Q: The target is the DUF1934 domain-containing protein from Falseniella ignava.

Target sequence: MKRQSVEVKVKQLIRYSHCDEWEVEELSCEGIYTELKSYRKIEYQDAMQRNVSLKWANDAQIDHLEIRMPEYTLQFKHQLTTQTPYMTPQGLWLLDVHTNQLAYQASSDYVSLDIAYQLSVPQGPLGEYQFQLQFNH

Starting binder: NKIEEEIKIIILALLIGLSKSQMELAYRAILLLLKKNAESDEEIDEEIKKFMEDHGVELNEIAIKKIKKAVKFIFELIKQ

Structure prediction before any mutation:
């Protein structure tokens, strides 16, 4: 069991369905890294001070990953679609989360996660996303 | 109305990730800005500041960024 404070670097690229340009958001902050026999977890506060938690199986390769936030949880399964309930001012949406690529690289003292995914609703696509997270431990 | 529905989806897609309260406020602010035809950076900044003052509310910097992006994008979409 390992639990320690680390510096987390997060980069998000977003391209909304009706827009041609990619938008970039970057964050460097303190996070808490947990490593257990069955899973690994990284927790940090984003730019809006929301608690974000990423959790994945403690294996050499992974085929799914969870990102938990206060308002919703995204489940990423390589090249599969999952559904996430999300409350909006217009009512409850069931977001389709399609994972195009789930890339994971880890060494004895380094973790890198790259997730390429798309969000959509029955009415149509919402956008394309790339989430990148790295830290040394 | 197909166009009106499309605009609502665009707004909500841009606001994903905000807290529930910030999303509600941002949604209302965007609709107000569109109604007032606030297009320039200066007009948008002034109207957001007025919106917060008039309603006694606070919008965080990320919500304000999303509001500005949504308004500018929707105005460009409408002009085509």
């Amino acid at each position: 069991m390992k639990r320690q404070s680390v510096e987390v670097k997060v980069k998000q690229l977003i391209r909304y369905s009706h827009c041609d340009e990619w938008e970039v958001e970057e964050l460097s902050c303190e996070g808490i890294y947990t490593e257990l026999k069955s899973y690994r977890k990284i927790e940090y506060q984003d730019a809006m001070q929301r608690n974000v938690s990423l959790k994945w199986a403690n294996d050499a390769q992974i085929d799914h990953l969870e990102i938990r936030m206060p308002e919703y949880t995204l489940q990423f399964k390589h090249q599969l679609t999952t559904q996430t309930p999300y409350m909006t001012p217009q009512g409850l949406w069931l977001l389709d989360v399609h994972t195009n690529q789930l890339a994971y690289q880890a060494s004895s003292d380094y973790v890198s996660l790259d997730i390429a995914y798309q969000l959509s609703v029955p009415q149509g696509p919402l956008g394309e996303y790339q989430f990148q997270l790295q830290f040394n431990h | 109305n197909k166009i009106e529905e499309e605009i609502k989806i665009i707004i909500l897609a841009l606001l994903i990730g905000l807290s529930k309260s910030q999303m509600e406020l941002a949604y209302r602010a965007i609709l107000l800005l569109l109604k007032k035809n606030a297009e320039s950076d200066e007009e948008i900044d002034e109207e957001i500041k007025k919106f917060m003052e008039d309603h006694g509310v606070e919008l965080n910097e990320i919500a304000i960024k999303k509001i500005k992006k949504a308004v500018k994008f929707i105005f460009e979409l409408i002009k085509q």

A: All structures and binding outcomes here are predictions from modeled complexes, not measurements.

Q: The first candidate carries I10S and I16H. Binder Ile10, in helix 1, packs against target His18, and Ile16, in the following loop, against target Tyr72. Does the binder hold on any differently?

A: Yes, it is predicted to lose much of its hold, with no reliable placement on the target. Making two hydrophobic contacts polar may be the cause. The starting binder remains the template on which mutations are made.

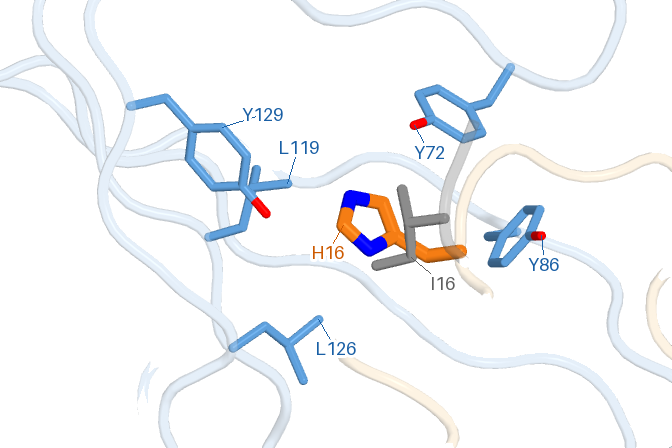
I16H near target Tyr72 and Tyr86, with the old side chain gray, the new one orange and target residues blue. Throughout, dashed lines are the polar contacts of just the one model drawn; a bond that most other predictions lack is treated as absent in the text.

Q: Binder loop residue Leu18 only grazes target Met48, Arg50, Glu71 and Tyr86, while Lys65 in helix 4 has no lasting contact. Do L18A and K65R impair binding?

A: Not at all; predicted binding is greatly enhanced, and this becomes the template. Ala18's backbone hydrogen-bonds to target Tyr86, while Arg65 finds no steady partner. Binder Leu12 gains target Tyr86 and Val121, and Ile16 gains target Leu95. The loop may settle better, though neither mutation is tested alone.

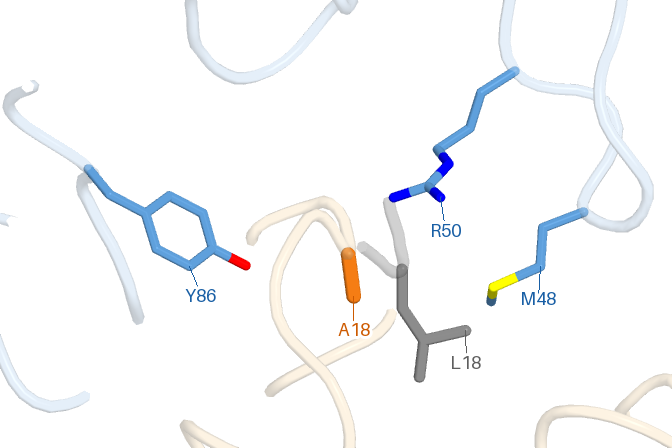
L18A beside target Met48, Arg50 and Tyr86.

Q: Binder Lys69, in helix 4, packs against target Glu23 and forms a salt bridge with it. What is the expected outcome of K69A?

A: Probably much weaker binding, and the binder's position becomes uncertain. Alanine offers neither charge nor reach, so either loss could matter. The template stays.

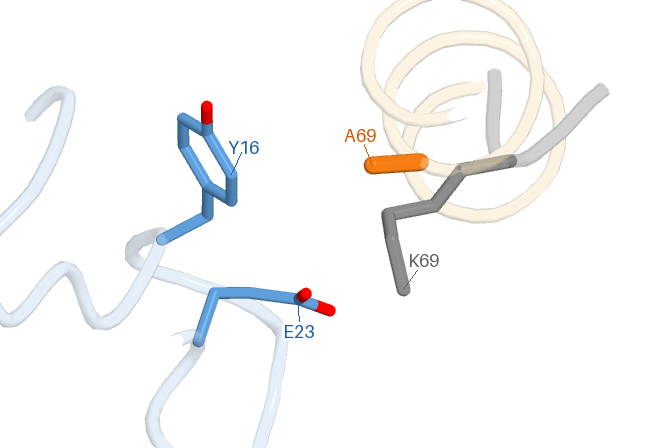
K69A near target Tyr16 and Glu23.

Q: In helix 4, binder Ile62 touches target Ala47 and Met48, and Lys66 makes a hydrogen bond to target Tyr16 and a salt bridge to Glu25. How does I62F with K66L compare with the template?

A: Binding is likely much impaired, so both are dropped. Phe62 keeps only target Met48, and Leu66 just brushes Tyr16. Losing the polar links is a plausible cause, but the bulkier ring could contribute.

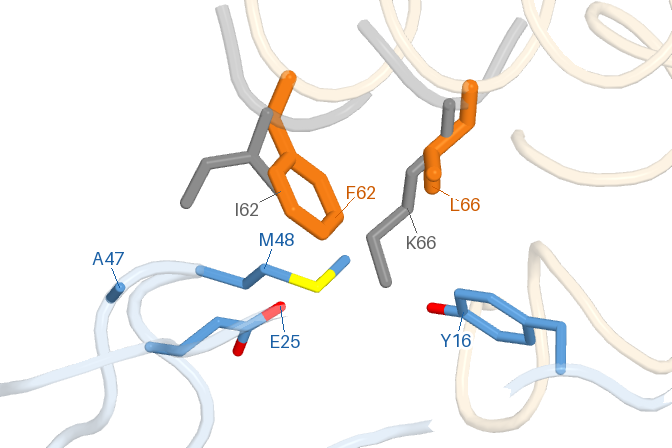
I62F and K66L with target Tyr16, Glu25, Ala47 and Met48.

Q: Binder Ile10 rests on target His18, and the backbone of loop residue Gly17 hydrogen-bonds to target Arg50 and Tyr86. Would I10L with G17D change binding?

A: Essentially no, by prediction, and the template stands. Leu10 preserves the contact. Asp17 keeps the bond to target Arg50 and touches Met48, but loses Tyr86 and sits near the like-charged Glu25. Gains and losses may cancel.

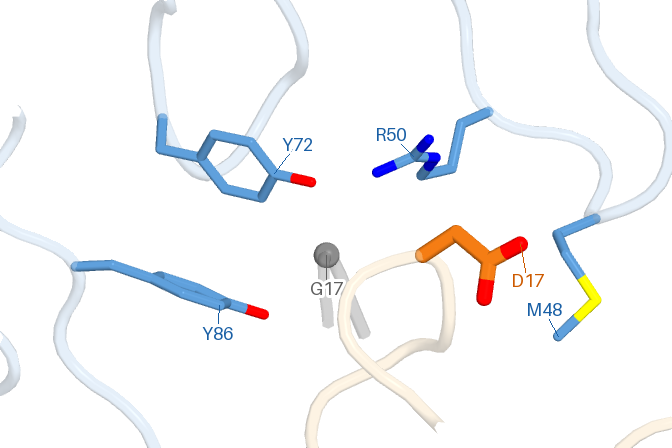
G17D among target Met48, Arg50, Tyr72 and Tyr86.

Q: Binder Ala13, in helix 1, sits against target Leu126. If we swap in A13F, does the hold change?

A: Yes, the modeled hold is far weaker, so alanine stays. The ring reaches target Tyr16 and His18 as well, but binder Ile10, Met23 and Ile62 each lose a contact. It probably wedges the partners apart.

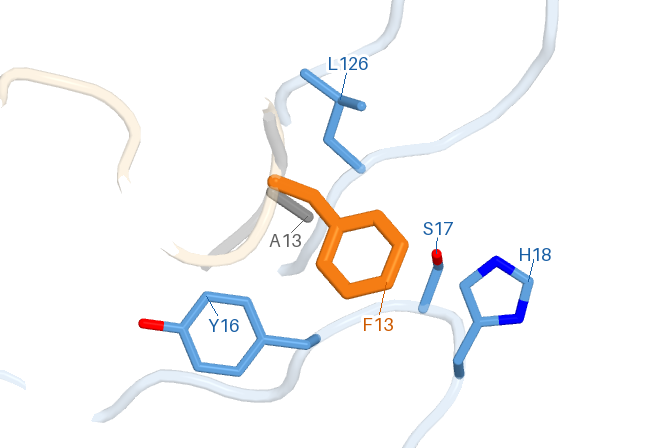
A13F with target Tyr16, His18 and Leu126.

Q: Next come A13Y, M23I and R65E. Binder Ala13 touches target Leu126, Met23 in helix 2 covers target Tyr86, Thr88 and Pro89, and Arg65 has no steady partner. Is binding impaired?

A: Yes, severely in the prediction, and none is kept. Tyr13 hydrogen-bonds to target His18, but binder Ile10 and Phe73 lose that residue. Ile23 misses target Tyr86, and Glu65 stays unpaired. Crowding at position 13 would fit the phenylalanine result, though the other mutations may share the blame.

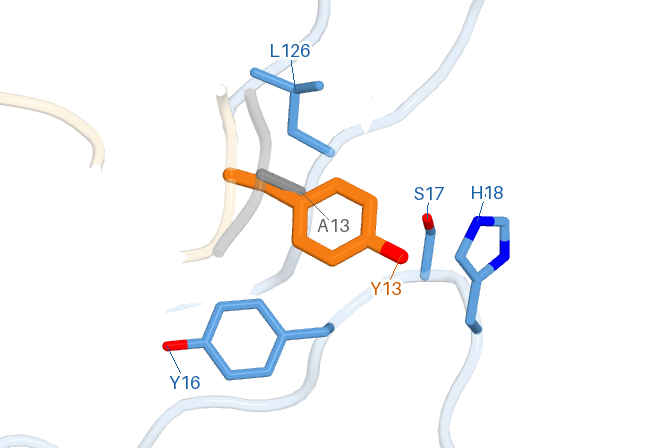
A13Y with target Tyr16, His18 and Leu126.

Q: Binder Leu15, ending helix 1, skims target Tyr86, while Ile16 nestles against target Tyr72, Tyr86 and Leu95. What should we expect from L15Q with I16L?

A: Probably greatly diminished binding, with no dependable arrangement of the complex. Added polarity or altered branching might unsettle the loop, but the two cannot be separated. The template is unchanged.

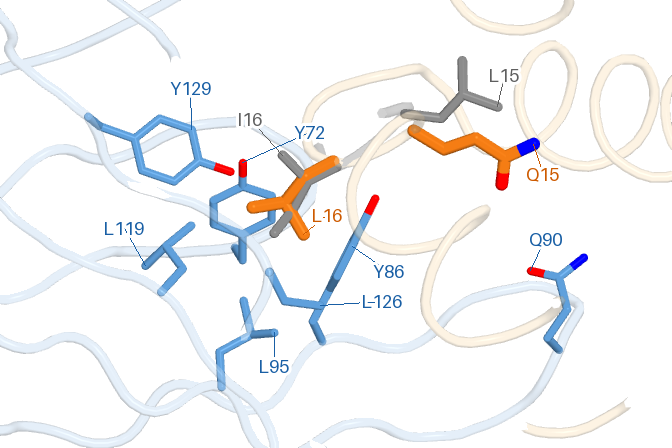
L15Q and I16L near target Tyr72, Tyr86 and Leu95.

Q: In helix 1, binder Glu5 hardly reaches target Gln123 and Leu14 lies on target Tyr16; Ile16 has its same three partners. How do E5K, L14V and I16G fare against the template?

A: Binding is likely comparable, so the template remains. Lys5 packs against target Gln123 and Val14 keeps Tyr16, while Gly16 gives up nearly all its packing. New contacts, such as binder Lys8 with target Trp93, may compensate.

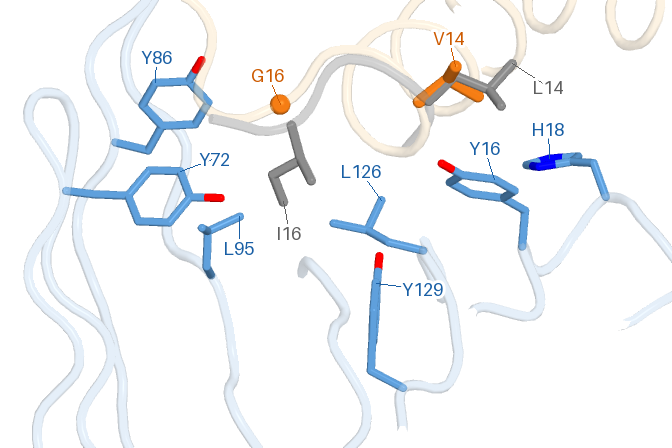
I16G and L14V with target Tyr16, Tyr72, Tyr86 and Leu95.

Q: Would I16Q alone, replacing the binder's contact with target Tyr72, Tyr86 and Leu95, make a difference?

A: Yes, it is predicted to bind more weakly and is set aside. Gln16 hydrogen-bonds to target Tyr72 and Tyr129, and binder Met23 loses target Tyr86. Since glycine can be tolerated, the cost may lie in burying a polar amide more than in lost packing.

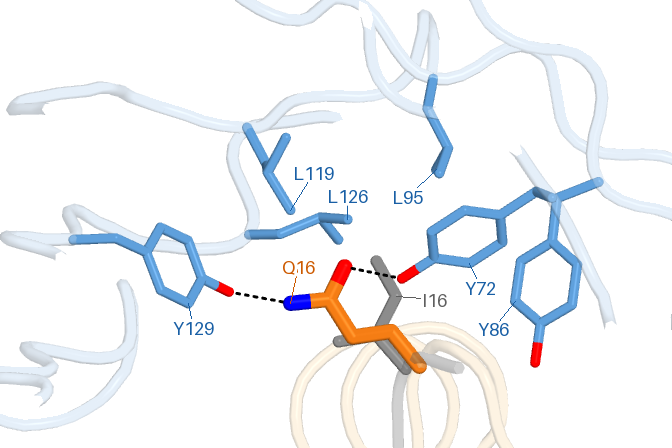
I16Q among target Tyr72, Tyr86, Leu95 and Tyr129.

Q: Binder Phe73, in helix 4, leans on target His18 and Cys19. With F73I swapped in, does the binder hold on differently?

A: Yes, it is expected to hold on better, and this becomes the template. Ile73 keeps both partners, binder Glu6 gains a hydrogen bond to target His18, and Lys8 reaches target Trp93. The smaller side chain may let helix 1 seat better.

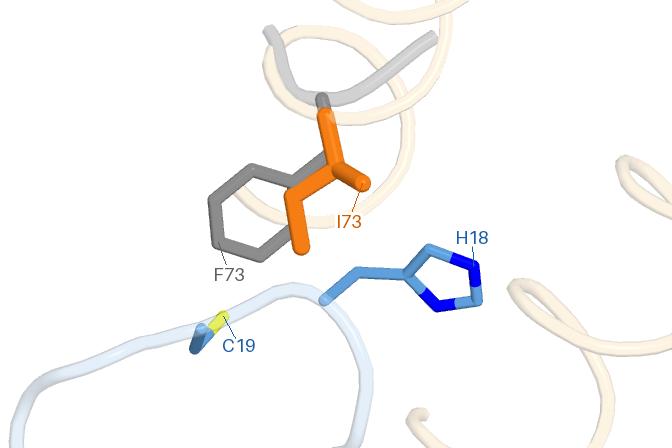
F73I against target His18 and Cys19.

Q: Binder Ile9, in helix 1, contacts target Trp93 and Gln123. Does I9L impair binding?

A: No, predicted binding is preserved, and the template stays. Leucine, similar in size and hydrophobicity, keeps both partners. Binder Lys66 also bonds to target Tyr16 and Glu25, without evident benefit.

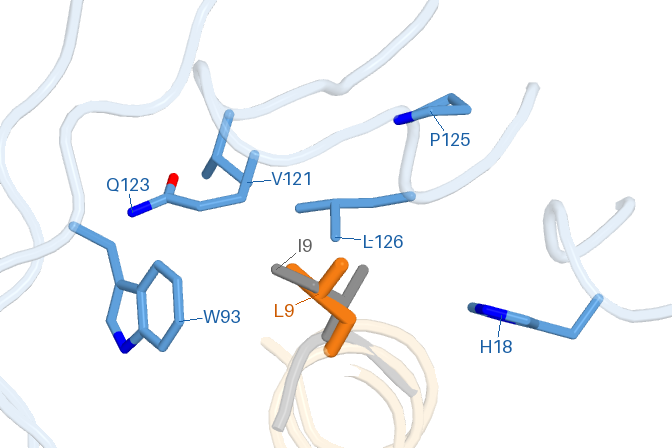
I9L near target Trp93 and Gln123.

Q: Binder Glu5 makes only glancing contact with target Gln123. What is the expected outcome of E5M?

A: Probably unchanged binding, so it is not adopted. Met5 packs against target Trp93 and Gln123, while binder Leu12 loses target Val121. This position may be too peripheral to matter much.

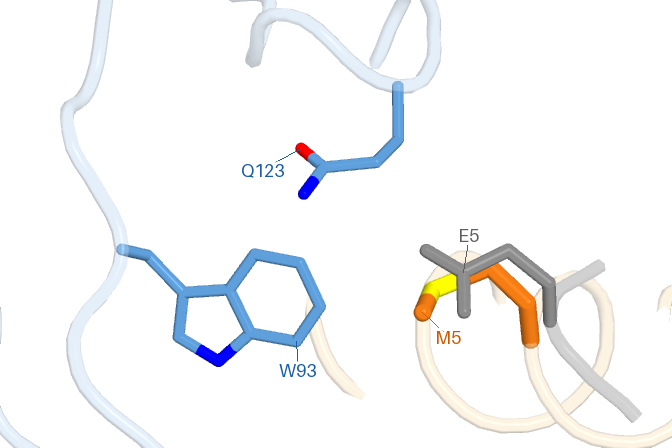
E5M beside target Trp93 and Gln123.

Q: Binder Glu6 hydrogen-bonds to target His18. Leu12, also in helix 1, fits among target Tyr86, Trp93, Val121 and Leu126, and Ile16 meets target Tyr72, Tyr86 and Leu95. How do E6P, L12M and I16V compare with the template?

A: Binding is likely far poorer, and all are discarded. Pro6 loses target His18, Met12 trades Val121 for Thr88, and Val16 adds Leu119. Proline may distort the helix, but no mutation is isolated.

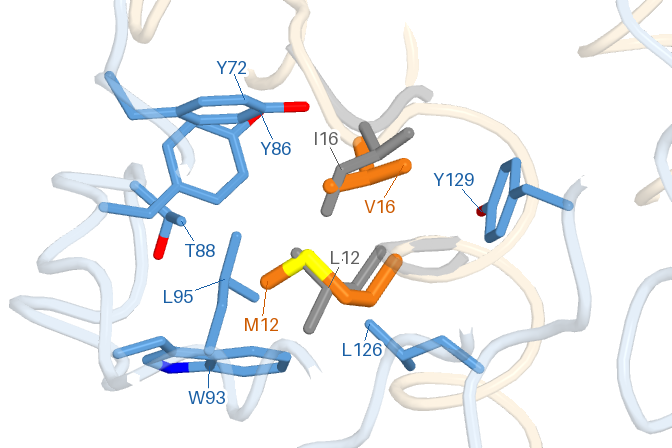
I16V and L12M with target Tyr72, Tyr86, Thr88 and Trp93.

Q: Binder Ala18's backbone bonds to target Tyr86, Lys66 now only grazes target Tyr16 and Glu25, and Lys69 lies on target Tyr16 and Glu23, with salt bridges to Glu21 and Glu23. Would A18L, K66R and K69L alter binding?

A: Yes, the candidate is predicted to bind more strongly and becomes the template. The restored Leu18 touches target Met48. Arg66 hydrogen-bonds to target Tyr16 and forms a salt bridge with Glu25. Leu69 retains its predecessor's packing without the charge, suggesting that alanine there lacks bulk. The gain cannot be assigned to one mutation.

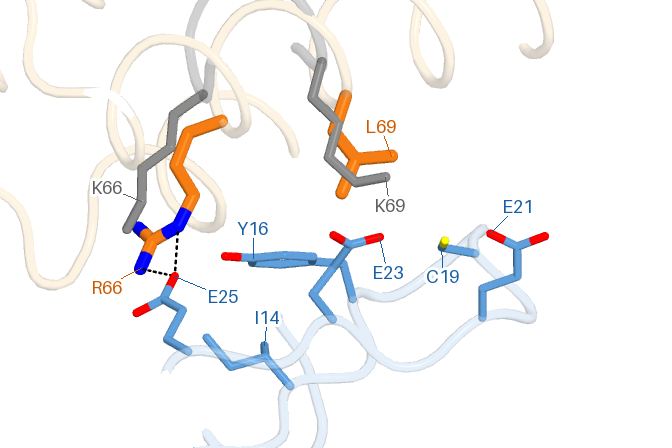
K69L and K66R with target Tyr16, Glu21, Glu23 and Glu25.

Q: Binder Glu5 now packs against target Gln123, Met23 against target Tyr86, Thr88 and Pro89, and Leu69 against target Tyr16 and Glu23. If we swap in E5M, M23Q and L69K, does the hold change?

A: Not really; the prediction is about the same, and the template stands. Met5 keeps target Gln123, Gln23 hydrogen-bonds to Tyr86 while still covering Thr88 and Pro89, and Lys69 regains both salt bridges. Either long side chain seems to serve at position 69.

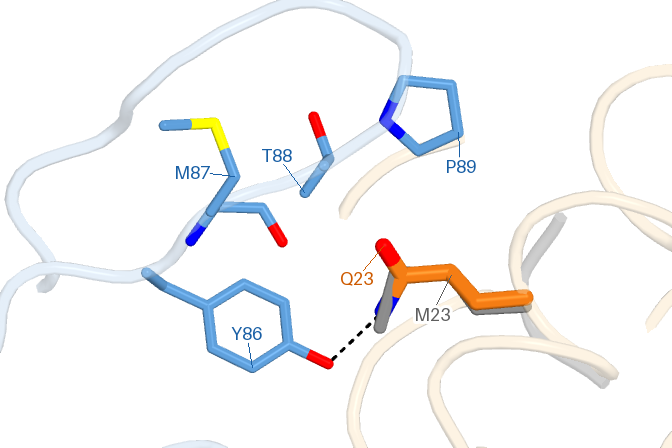
M23Q beside target Tyr86, Thr88 and Pro89.

Q: Binder Ile9 touches target Gln123 and Leu126, and Leu12 sits among target Tyr86, Trp93, Val121 and Leu126. Is binding impaired by I9F with L12D?

A: Yes, heavily according to the prediction, so neither is kept. Phe9 adds target Trp93 and Val121, but Asp12 keeps only Trp93 and shifts toward Thr88 and Gln90. A charge in this hydrophobic cluster is the likelier culprit, though it is not tested alone.

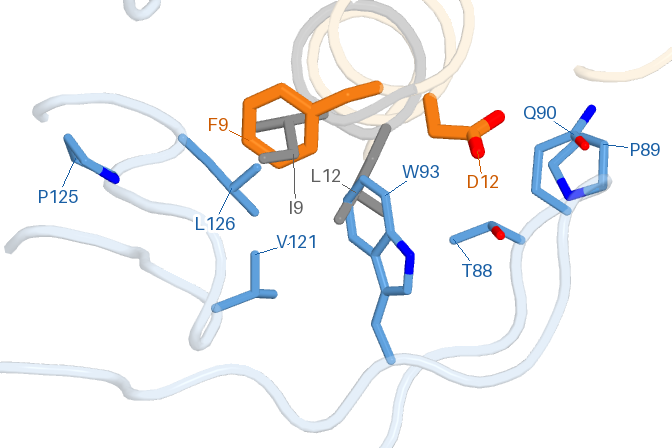
L12D and I9F near target Thr88, Gln90, Trp93, Val121 and Leu126.

Q: Binder Glu6 now just skirts target His18, Leu14 rests on target Tyr16, and Tyr27 in helix 2 lies over target Pro89 and Gln90. What should E6L, L14F and Y27H do?

A: They probably leave binding unchanged, and the template stays. Leu6 packs against target His18, while Phe14 and His27 keep their predecessors' partners, which may explain the tolerance.

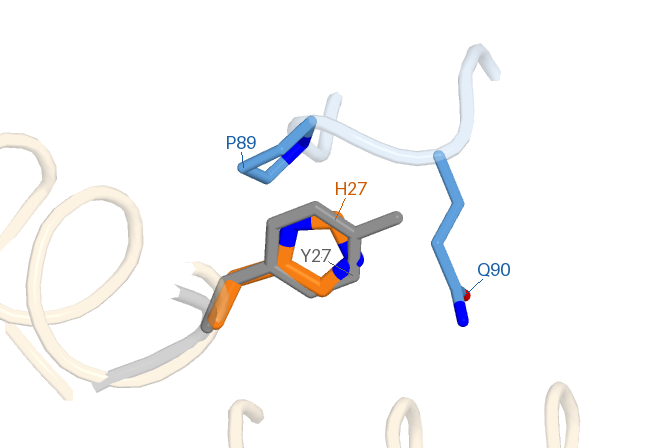
Y27H over target Pro89 and Gln90.

Q: Which design is best overall?

A: The template carrying K65R, K66R, K69L and F73I, with position 18 back to leucine. It is predicted to bind far better than the start, with a confidently modeled interface.

Final binder: NKIEEEIKIIILALLIGLSKSQMELAYRAILLLLKKNAESDEEIDEEIKKFMEDHGVELNEIAIRRIKLAVKIIFELIKQ

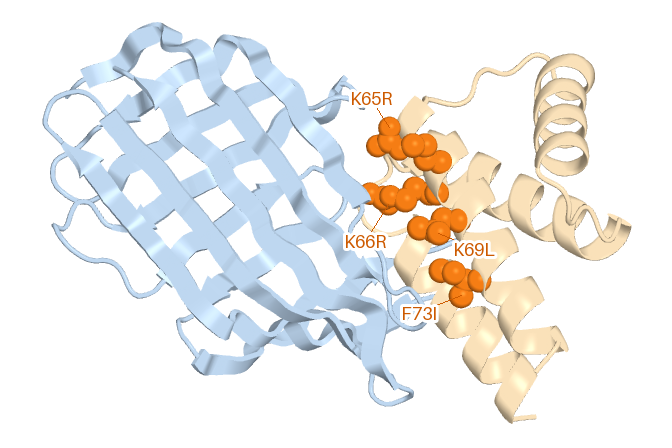
The final complex, with the target pale blue, the binder pale orange and side chains that differ from the start as orange spheres.

Q: What does this target want from a binder?

A: The predictions favor a hydrophobic helix 1, with leucine at binder position 12 among target Tyr86, Trp93, Val121 and Leu126, a small residue at 13, and nonpolar side chains at 9, 10 and 14. In the binder's loop, isoleucine suits position 16, although glycine passes in one combination, and Gly17's backbone bonds to target Arg50 and Tyr86. Binder Met23 and Tyr27 cover the target loop around Pro89 and appear to tolerate some substitution.

On binder helix 4, the predictions favor a positive residue at 66 facing target Tyr16 and Glu25, leucine or lysine at 69, and isoleucine over phenylalanine at 73. They argue against aromatic rings at 13, polar side chains at 16 and alanine at 69, and, less directly, against a charge at 12 or proline within helix 1.